Biochemist: The target is a bacterial DUF3630 family protein.

Target sequence: MNIYQVRLDKEAVSLAIRGDIDVDRFDDFAEPLAVALDCRVLERQWGADRHQWLLDFEGCRLWLNFEFYGDVAWLASDREEDLEVLEFLASLLKPLIREEQP

Starting binder: SFNAEDFARLSEEEVIARIRELLERVDRLVRRISSGDADPQSLIKLLIYAFRARRMIRDGGASIEEMRALAAKIERLLDKLEAILEERRRRQ

A model of the two together, with the target as the first chain:
């Protein structure tokens, strides 16, 4: 799992994660990500134009989304109070950020 | 005292004070640790438990049993990570 950028969007209550993501092998990215964030995976959905996984972090439910034409996944919550959870999860990913190869 | 049952006699205020002390140990450990010095999985769990503990103290509403269990988890991980750091220093 290679991550190149992590960006918190406070207004959207979402955490964007840019990395090496293969649409056809999304679990090769998402399973290690869930482990790194100490999340349980509750649901895995492969839609027509995106992957959506439901994650549980200490009782906080977060949707991991990936639209198949991009290289950005994002963790989202419906609740503004979960913003501090996303801020914390971003801090867990920071040490994993790598330089992108040309 | 000398066993886990001694924590069962602590008042809520004493358990909270113990958790604050453990959180100070976490902060000191994190400042000392580099990415190559520790078991990454144990450090991640420690940070997660510390995050929960800070929210628990801030928000209230946790039972004394929940607070004791969380304190015990934090202390065990601190002891483990501190031992790893001490062993690695000896190998240098």
């Amino acid at each position: 799992m290679n991550i190149y950028q992590v960006r918190l969007d406070k207004e959207a209550v979402s955490l964007a994660i840019r990395g090496d993501i293969d649409v056809d092998r999304f679990d090769d990215f998402a399973e290690p990500l869930a482990v790194a964030l100490d999340c349980r995976v509750l649901e895995r959905q492969w839609g027509a134009d995106r992957h959506q996984w439901l994650l549980d972090f200490e009782g906080c439910r977060l949707w991991l989304n990936f639209e198949f034409y991009g290289d950005v996944a994002w963790l989202a919550s419906d609740r503004e109070e979960d913003l501090e959870v996303l801020e914390f999860l971003a801090s867990l990913l920071k040490p994993l950020i790598r330089e992108e190869q040309p | 005292s000398f066993n886990a049952e001694d924590f069962a006699r602590l008042s809520e205020e004493e358990v909270i004070a113990r958790i604050r002390e453990l959180l100070e140990r976490v902060d000191r450990l994190v400042r000392r640790i580099s990415s190559g010095d520790a078991d990454p999985q144990s450090l991640i769990k420690l940070l997660i438990y510390a995050f929960r503990a800070r929210r628990m103290i801030r928000d209230g509403g946790a039972s004394i049993e929940e607070m004791r269990a969380l304190a015990a988890k934090i202390e065990r991980l601190l002891d483990k990570l501190e031992a790893i750091l001490e062993e690695r220093r000896r190998r240098q």

Structural biologist: All structures and effects on binding here are computed, not measured.

Biochemist: Is the binder worse after K45H and L47F than it is at the start?

Structural biologist: Yes, it is predicted to bind worse. Both edits lie in the binder's third helix, but neither design can be placed reliably on the target, so contacts offer no explanation. The start remains the running best.

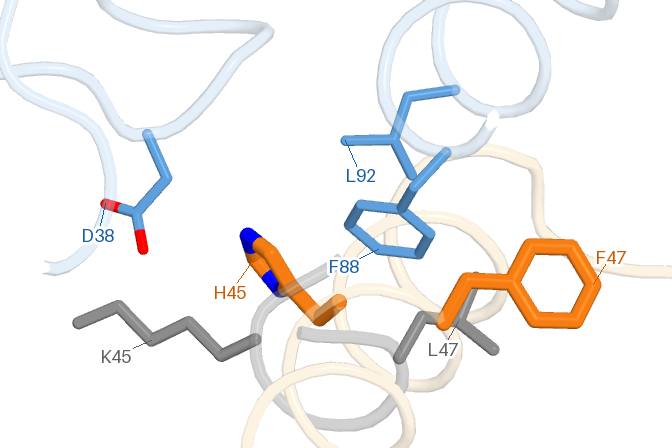
Binder edits L47F and K45H are shown with target Asp38, Phe88 and Leu92, with old side chains gray, new ones orange and target residues blue. Each close-up shows one of several predicted models, with close polar atoms joined by dashes; the discussion ignores those that don't recur across predictions.

Biochemist: Assess whether P40L with I44M damages binding.

Structural biologist: It doesn't; predicted binding improves, and both edits carry forward. Helix 3 now has a defined position, with Leu40 against target Leu96 and Met44 against target Ala36, Leu92 and Leu96. Flexible methionine may fit this nonpolar patch better than branched isoleucine, and replacing proline may steady the helix, but the effects can't be separated.

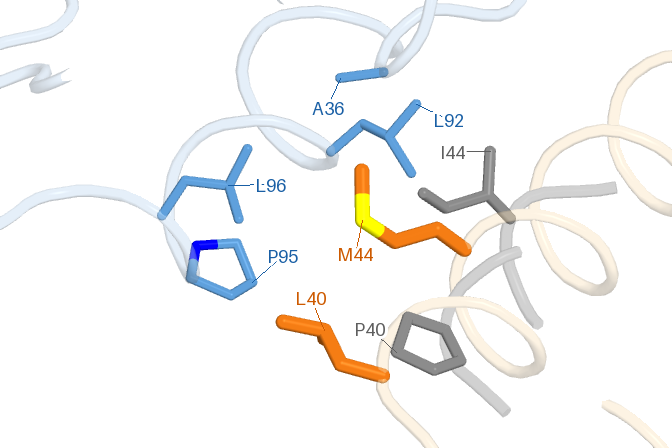
Edits I44M and P40L appear with target Ala36, Leu92, Pro95 and Leu96.

Biochemist: Briefly, what is the expected effect of F51L with R58L?

Structural biologist: They are expected to diminish binding greatly. In the running best, Phe51 rests on target Phe57, Val85 and Phe88, while Arg58 forms a salt bridge with target Glu84. The mutant has no reliable placement, plausibly because it gives up both an aromatic ring and a complementary charge.

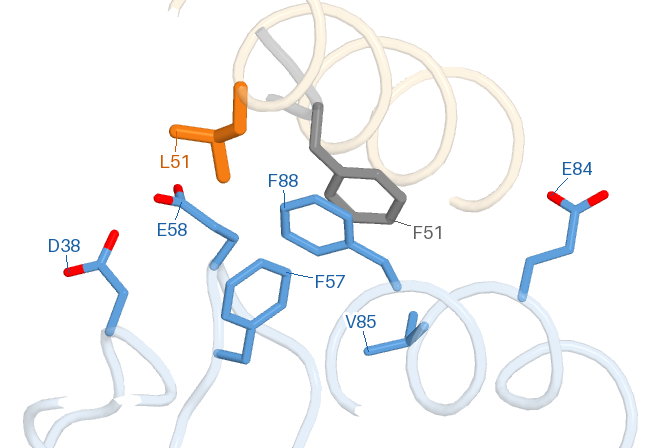
Edit F51L appears with target Phe57, Val85 and Phe88.

Biochemist: Quick check on L47G with F51M: gain, loss, or wash?

Structural biologist: A large predicted loss. Binder Leu47 lies against target Phe88 and Leu92, and glycine leaves no side chain to cover them. Methionine also lacks the ring of binder Phe51. Poorer packing and a looser helix could be why no clear binding mode emerges.

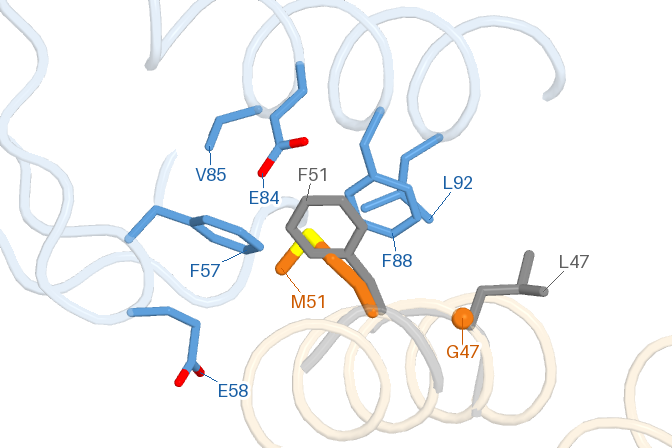
Edits F51M and L47G are overlaid on the earlier pose, with target Phe57, Phe88 and Leu92.

Biochemist: Is the mutant with I48M, F51V, R52F and R58M worse than the running best?

Structural biologist: Yes, far worse in the prediction. Binder Ile48 is central, touching target Leu37, Asp38, Phe57, Phe88 and Leu92. This mutant reshapes it, shrinks its neighbour Phe51, and removes the salt bridges from binder Arg52 and Arg58 to target Glu58 and Glu84, respectively. Its own contacts are uncertain, and any of the edits could contribute.

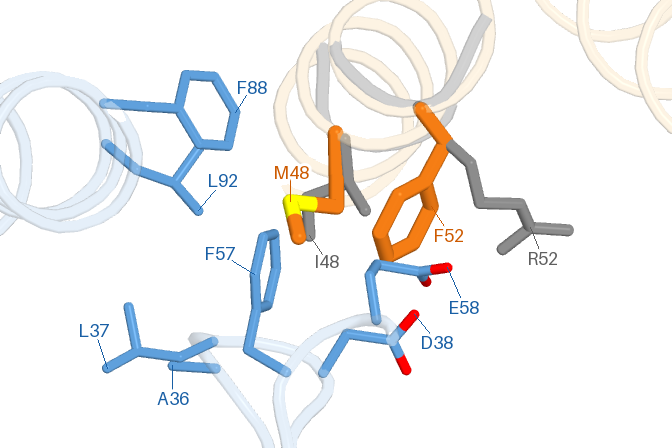
Edits I48M and R52F are overlaid on the earlier pose, with target Leu37, Phe57, Glu58 and Phe88.

Biochemist: Where does L47Q with D79E stand relative to the running best?

Structural biologist: Far ahead in predicted binding, so both edits stay. Binder Gln47 touches target Phe88 and Leu92 just as leucine does, and position 79, in binder helix 4, has no lasting target contact before or after. The contacts don't explain the gain. Glutamine might suit a partly exposed site, packing with its methylenes while its amide faces water.

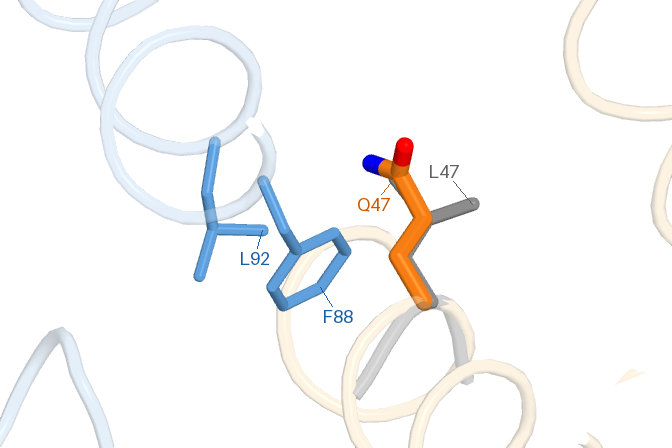
Edit L47Q appears with target Phe88 and Leu92.

Biochemist: Is the binder worse after I48S and R58P?

Structural biologist: Yes, it is predicted to bind much worse, with no dependable pose. Serine is small and polar, a poor substitute for binder Ile48 among the target's leucines and phenylalanines. Proline removes the charge that pairs with target Glu84 and may also distort the helix.

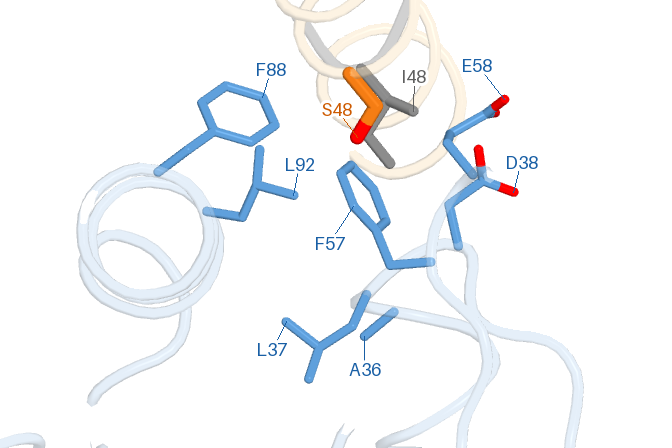
Edit I48S appears with target Leu37, Phe57, Phe88 and Leu92.

Biochemist: Assess whether M44I with R52G damages binding.

Structural biologist: It does; modelled binding suffers badly. Binder Ile44 only grazes target Ala36 and Leu92 and misses Leu96, suggesting that methionine's reach matters. Binder Gly52 just brushes target Glu58, without the salt bridge. Elsewhere, binder Phe51 gains contact with target Glu84, but binder Leu40 and Gln47 lose target Leu96 and Leu92, respectively.

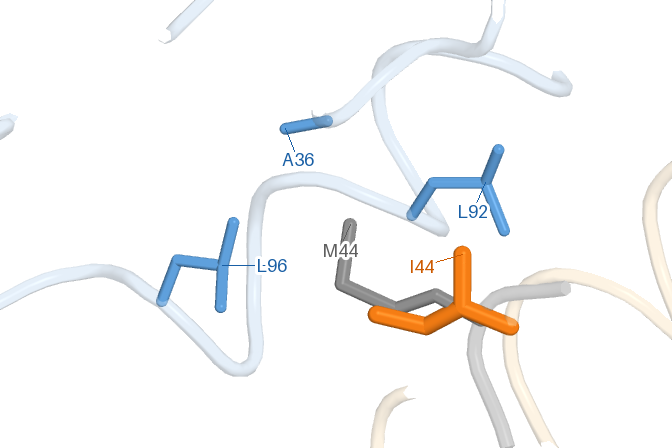
Edit M44I appears with target Ala36, Leu92 and Leu96.

Biochemist: What effect should I expect from F51N with R58M?

Structural biologist: Binding is expected to fall sharply. Asparagine offers a short polar amide where binder Phe51 meets nonpolar side chains, and methionine keeps much of arginine's length without its charge for target Glu84. That reasoning rests on the old contacts, since the mutant's position is unresolved.

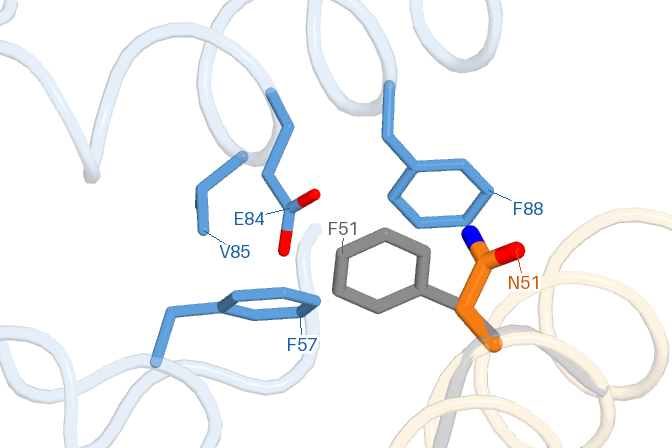
Edit F51N is overlaid on the earlier pose, with target Phe57, Val85 and Phe88.

Biochemist: F51Y with R55I: gain, loss, or wash?

Structural biologist: A heavy computed loss, without a trustworthy placement. Binder Arg55 also forms a salt bridge with target Glu84, which isoleucine cannot do. Tyrosine keeps the ring at 51 but adds a hydroxyl that may be costly to bury against target Phe57, Val85 and Phe88.

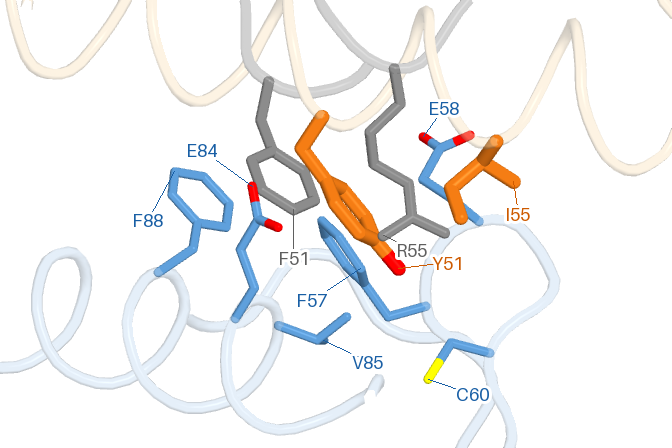
Edits F51Y and R55I appear with target Phe57, Glu84, Val85 and Phe88.

Biochemist: Does the mutant with L40V, F51W, R55P and R58E bind worse than the running best?

Structural biologist: Yes, far worse by prediction, and its contacts can't be assigned. Both binder arginines that pair with target Glu84 are gone, and the new glutamate could repel it. Proline may kink helix 3, tryptophan may crowd the phenylalanine site, and valine may fall short of target Leu96.

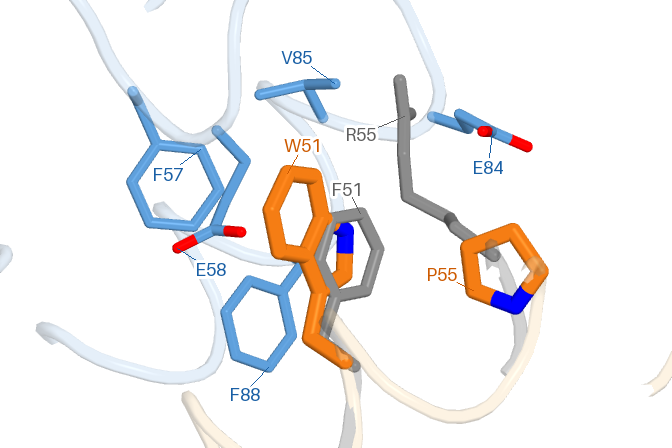
Edits F51W and R55P are overlaid on the earlier pose, with target Phe57, Glu84 and Phe88.

Biochemist: Where do F51N, R52K, R55K and R58V together leave the binder?

Structural biologist: Far behind the running best in predicted binding, and in a different pose. Binder Asn51 hydrogen bonds to target Glu84, and binder Lys52 to the backbone of target Glu58. Binder Lys55 pairs with target Glu81 but sits near the like charge of target Arg79, while binder Val58 has no consistent partner. These polar contacts apparently can't replace the aromatic packing and the original salt bridges.

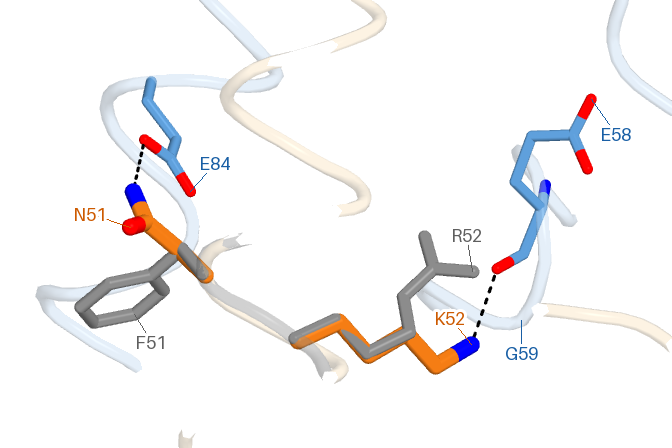
Edits F51N and R52K appear with target Glu58, Gly59 and Glu84, with the old binder overlaid on the new pose.

Biochemist: Is the binder worse after M44I, K45R, I48Y and F51I?

Structural biologist: Yes, it is modelled to bind much worse and finds no convincing orientation. Binder Met44, Ile48 and Phe51 all change shape, so large or greasy side chains alone seem insufficient. Binder Lys45 only skims target Asp38, and what arginine does there can't be read from this mutant.

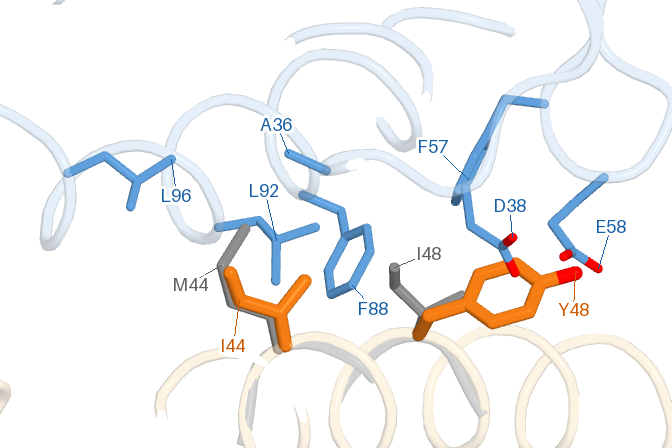
Edits I48Y and M44I are overlaid on the earlier pose, with target Ala36, Phe57, Phe88 and Leu92.

Biochemist: Assess whether I19V, M44L, Q47L and F51Y damage binding.

Structural biologist: They do; predicted binding suffers severely, and the pose is uncertain. Binder Ile19, in helix 2, has no regular target contact. The other edits shorten the side chain reaching target Leu96, restore leucine beside target Phe88 and add a hydroxyl to the binder's ring, any of which might spoil the fit.

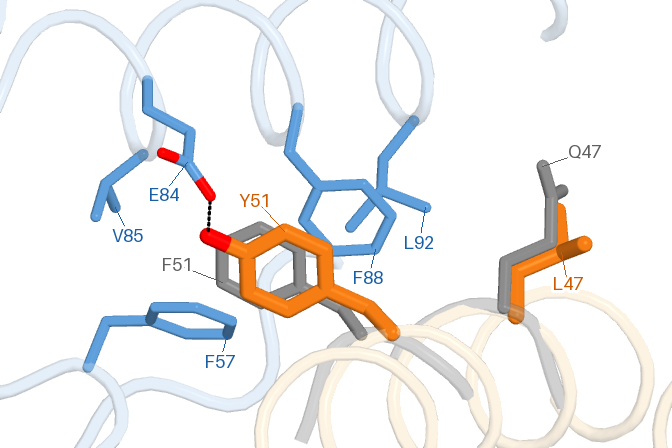
Edits F51Y and Q47L appear with target Phe57, Val85, Phe88 and Leu92.

Biochemist: In short, what is expected of A17E, L40Y, M44L and F51Y?

Structural biologist: They are expected to weaken binding greatly. Binder Ala17, in helix 2, doesn't steadily touch the target, so suspicion falls on replacing binder Leu40, Met44 and Phe51, which all meet nonpolar surface. No credible pose emerges, even with the salt-bridging arginines intact.

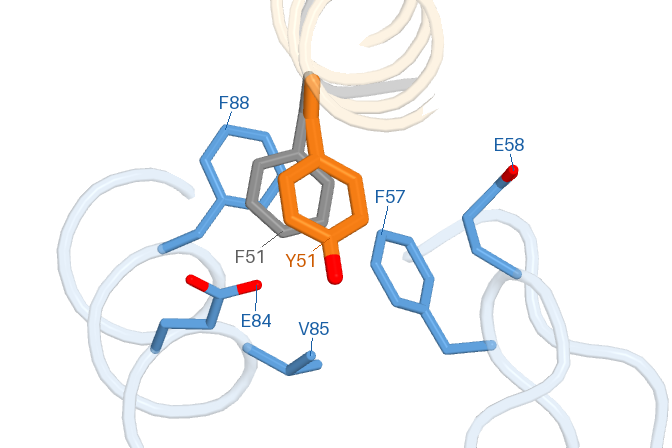
Edit F51Y is overlaid on the earlier pose, with target Phe57, Val85 and Phe88.

Biochemist: Quick check on F2M, K45R, R52A and R88A: gain, loss, or wash?

Structural biologist: A predicted gain, and all four edits join the running best. Binder Arg45 forms a salt bridge with target Asp38, which lysine hardly reaches. Binder Ala52 gives up the bridge to target Glu58 but still rests against it. Binder positions 2, in a loop, and 88, in helix 4, make no stable target contact either way. The new bridge is a plausible cause, though it isn't isolated.

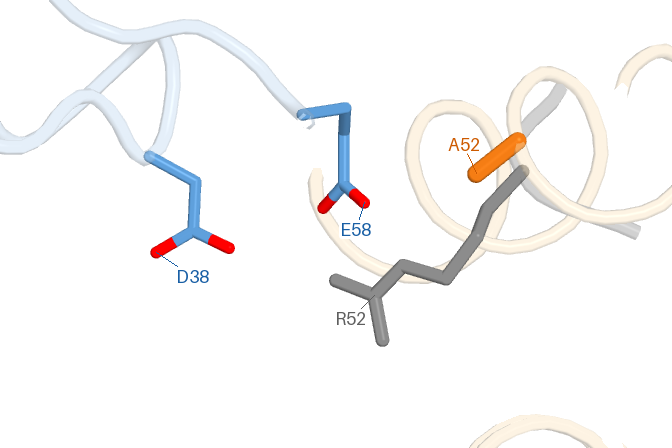
Edit R52A appears with target Asp38 and Glu58.

Biochemist: Is the mutant with L40Y and R55V worse than that running best?

Structural biologist: Yes, it is predicted to be far worse, with no settled placement. Binder Leu40 now only brushes target Pro95 and Leu96, and tyrosine may be too bulky there. Valine removes a salt bridge to target Glu84 and is less comfortable in a helix than arginine.

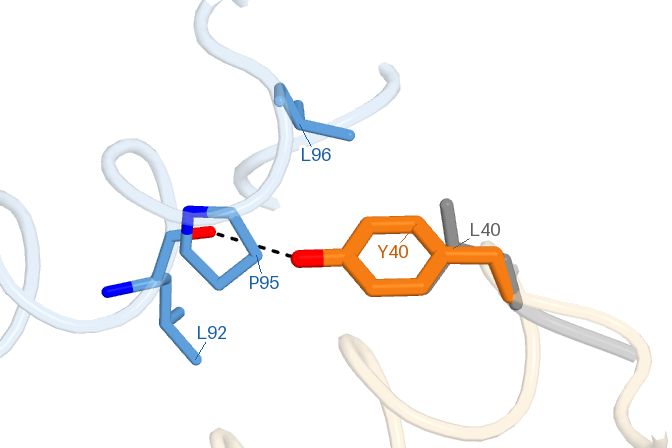
Edit L40Y appears with target Leu92, Pro95 and Leu96.

Biochemist: Where does the mutant with R45K, Q47F, I48V and R58Y stand?

Structural biologist: Far behind in computed binding. It replaces the arginines paired with target Asp38 and Glu84, trims the binder's central isoleucine, and puts a bulky ring where glutamine meets target Phe88. Both packing and charge pairing may suffer, but the pose is too uncertain to tell.

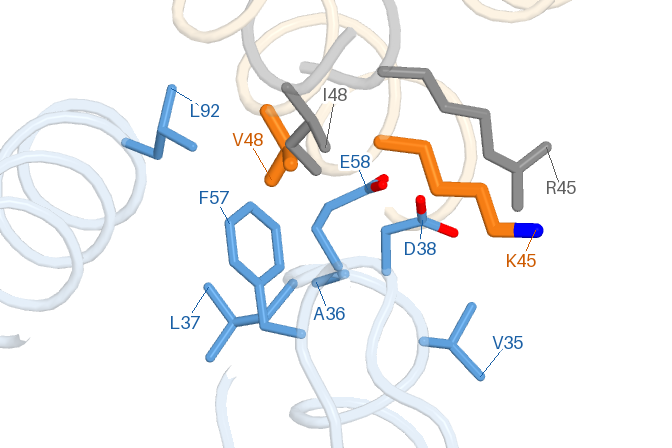
Edits I48V and R45K appear with target Leu37, Asp38, Phe57 and Leu92.

Biochemist: Is the binder worse after M44L and R58E?

Structural biologist: Yes, it is predicted to bind much worse, and it sits differently. Binder Leu44 meets target Phe88 instead of methionine's partners Ala36, Leu92 and Leu96, and binder Glu58 has no persistent contact. Reversing the charge opposite target Glu84 may help displace the helix.

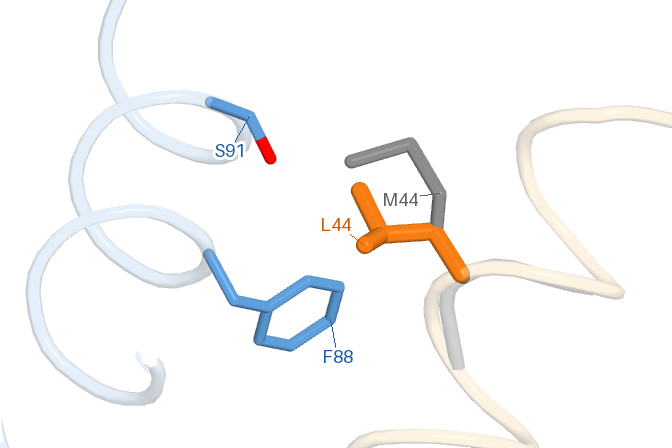
Edit M44L appears with target Phe88 and Ser91, with the old binder overlaid on the new pose.

Biochemist: Which design is best overall?

Structural biologist: The one carrying F2M, P40L, I44M, K45R, L47Q, R52A, D79E and R88A. It is predicted to bind far better than the start, with a confidently modelled interface.

Final binder: SMNAEDFARLSEEEVIARIRELLERVDRLVRRISSGDADLQSLMRLQIYAFAARRMIRDGGASIEEMRALAAKIERLLEKLEAILEEARRRQ

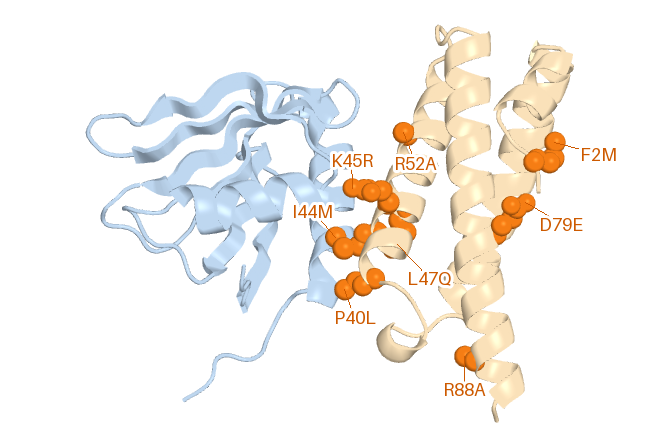
The final complex shows the target in pale blue and the binder in pale orange, with side chains that differ from the start as orange spheres.

Biochemist: What does this target want from a binder?

Structural biologist: The predictions favor a helix with a closely fitted nonpolar face flanked by positive charges. On binder helix 3, that means long, flexible Met44 for target Ala36, Leu92 and Leu96; branched Ile48 for target Leu37, Phe57, Phe88 and Leu92; and aromatic Phe51 for target Phe57, Val85 and Phe88. Binder Arg45 pairs with target Asp38, and binder Arg55 and Arg58 with target Glu84. Glutamine suits binder position 47 beside target Phe88, leucine serves at the peripheral position 40, and alanine can suffice at 52.

The predictions disfavor reshaping binder positions 44, 48 and 51, even conservatively, removing the positive charges facing target Glu84, and putting glycine or proline within this helix. Since every mutant combines edits, these are inferred preferences rather than effects of single residues.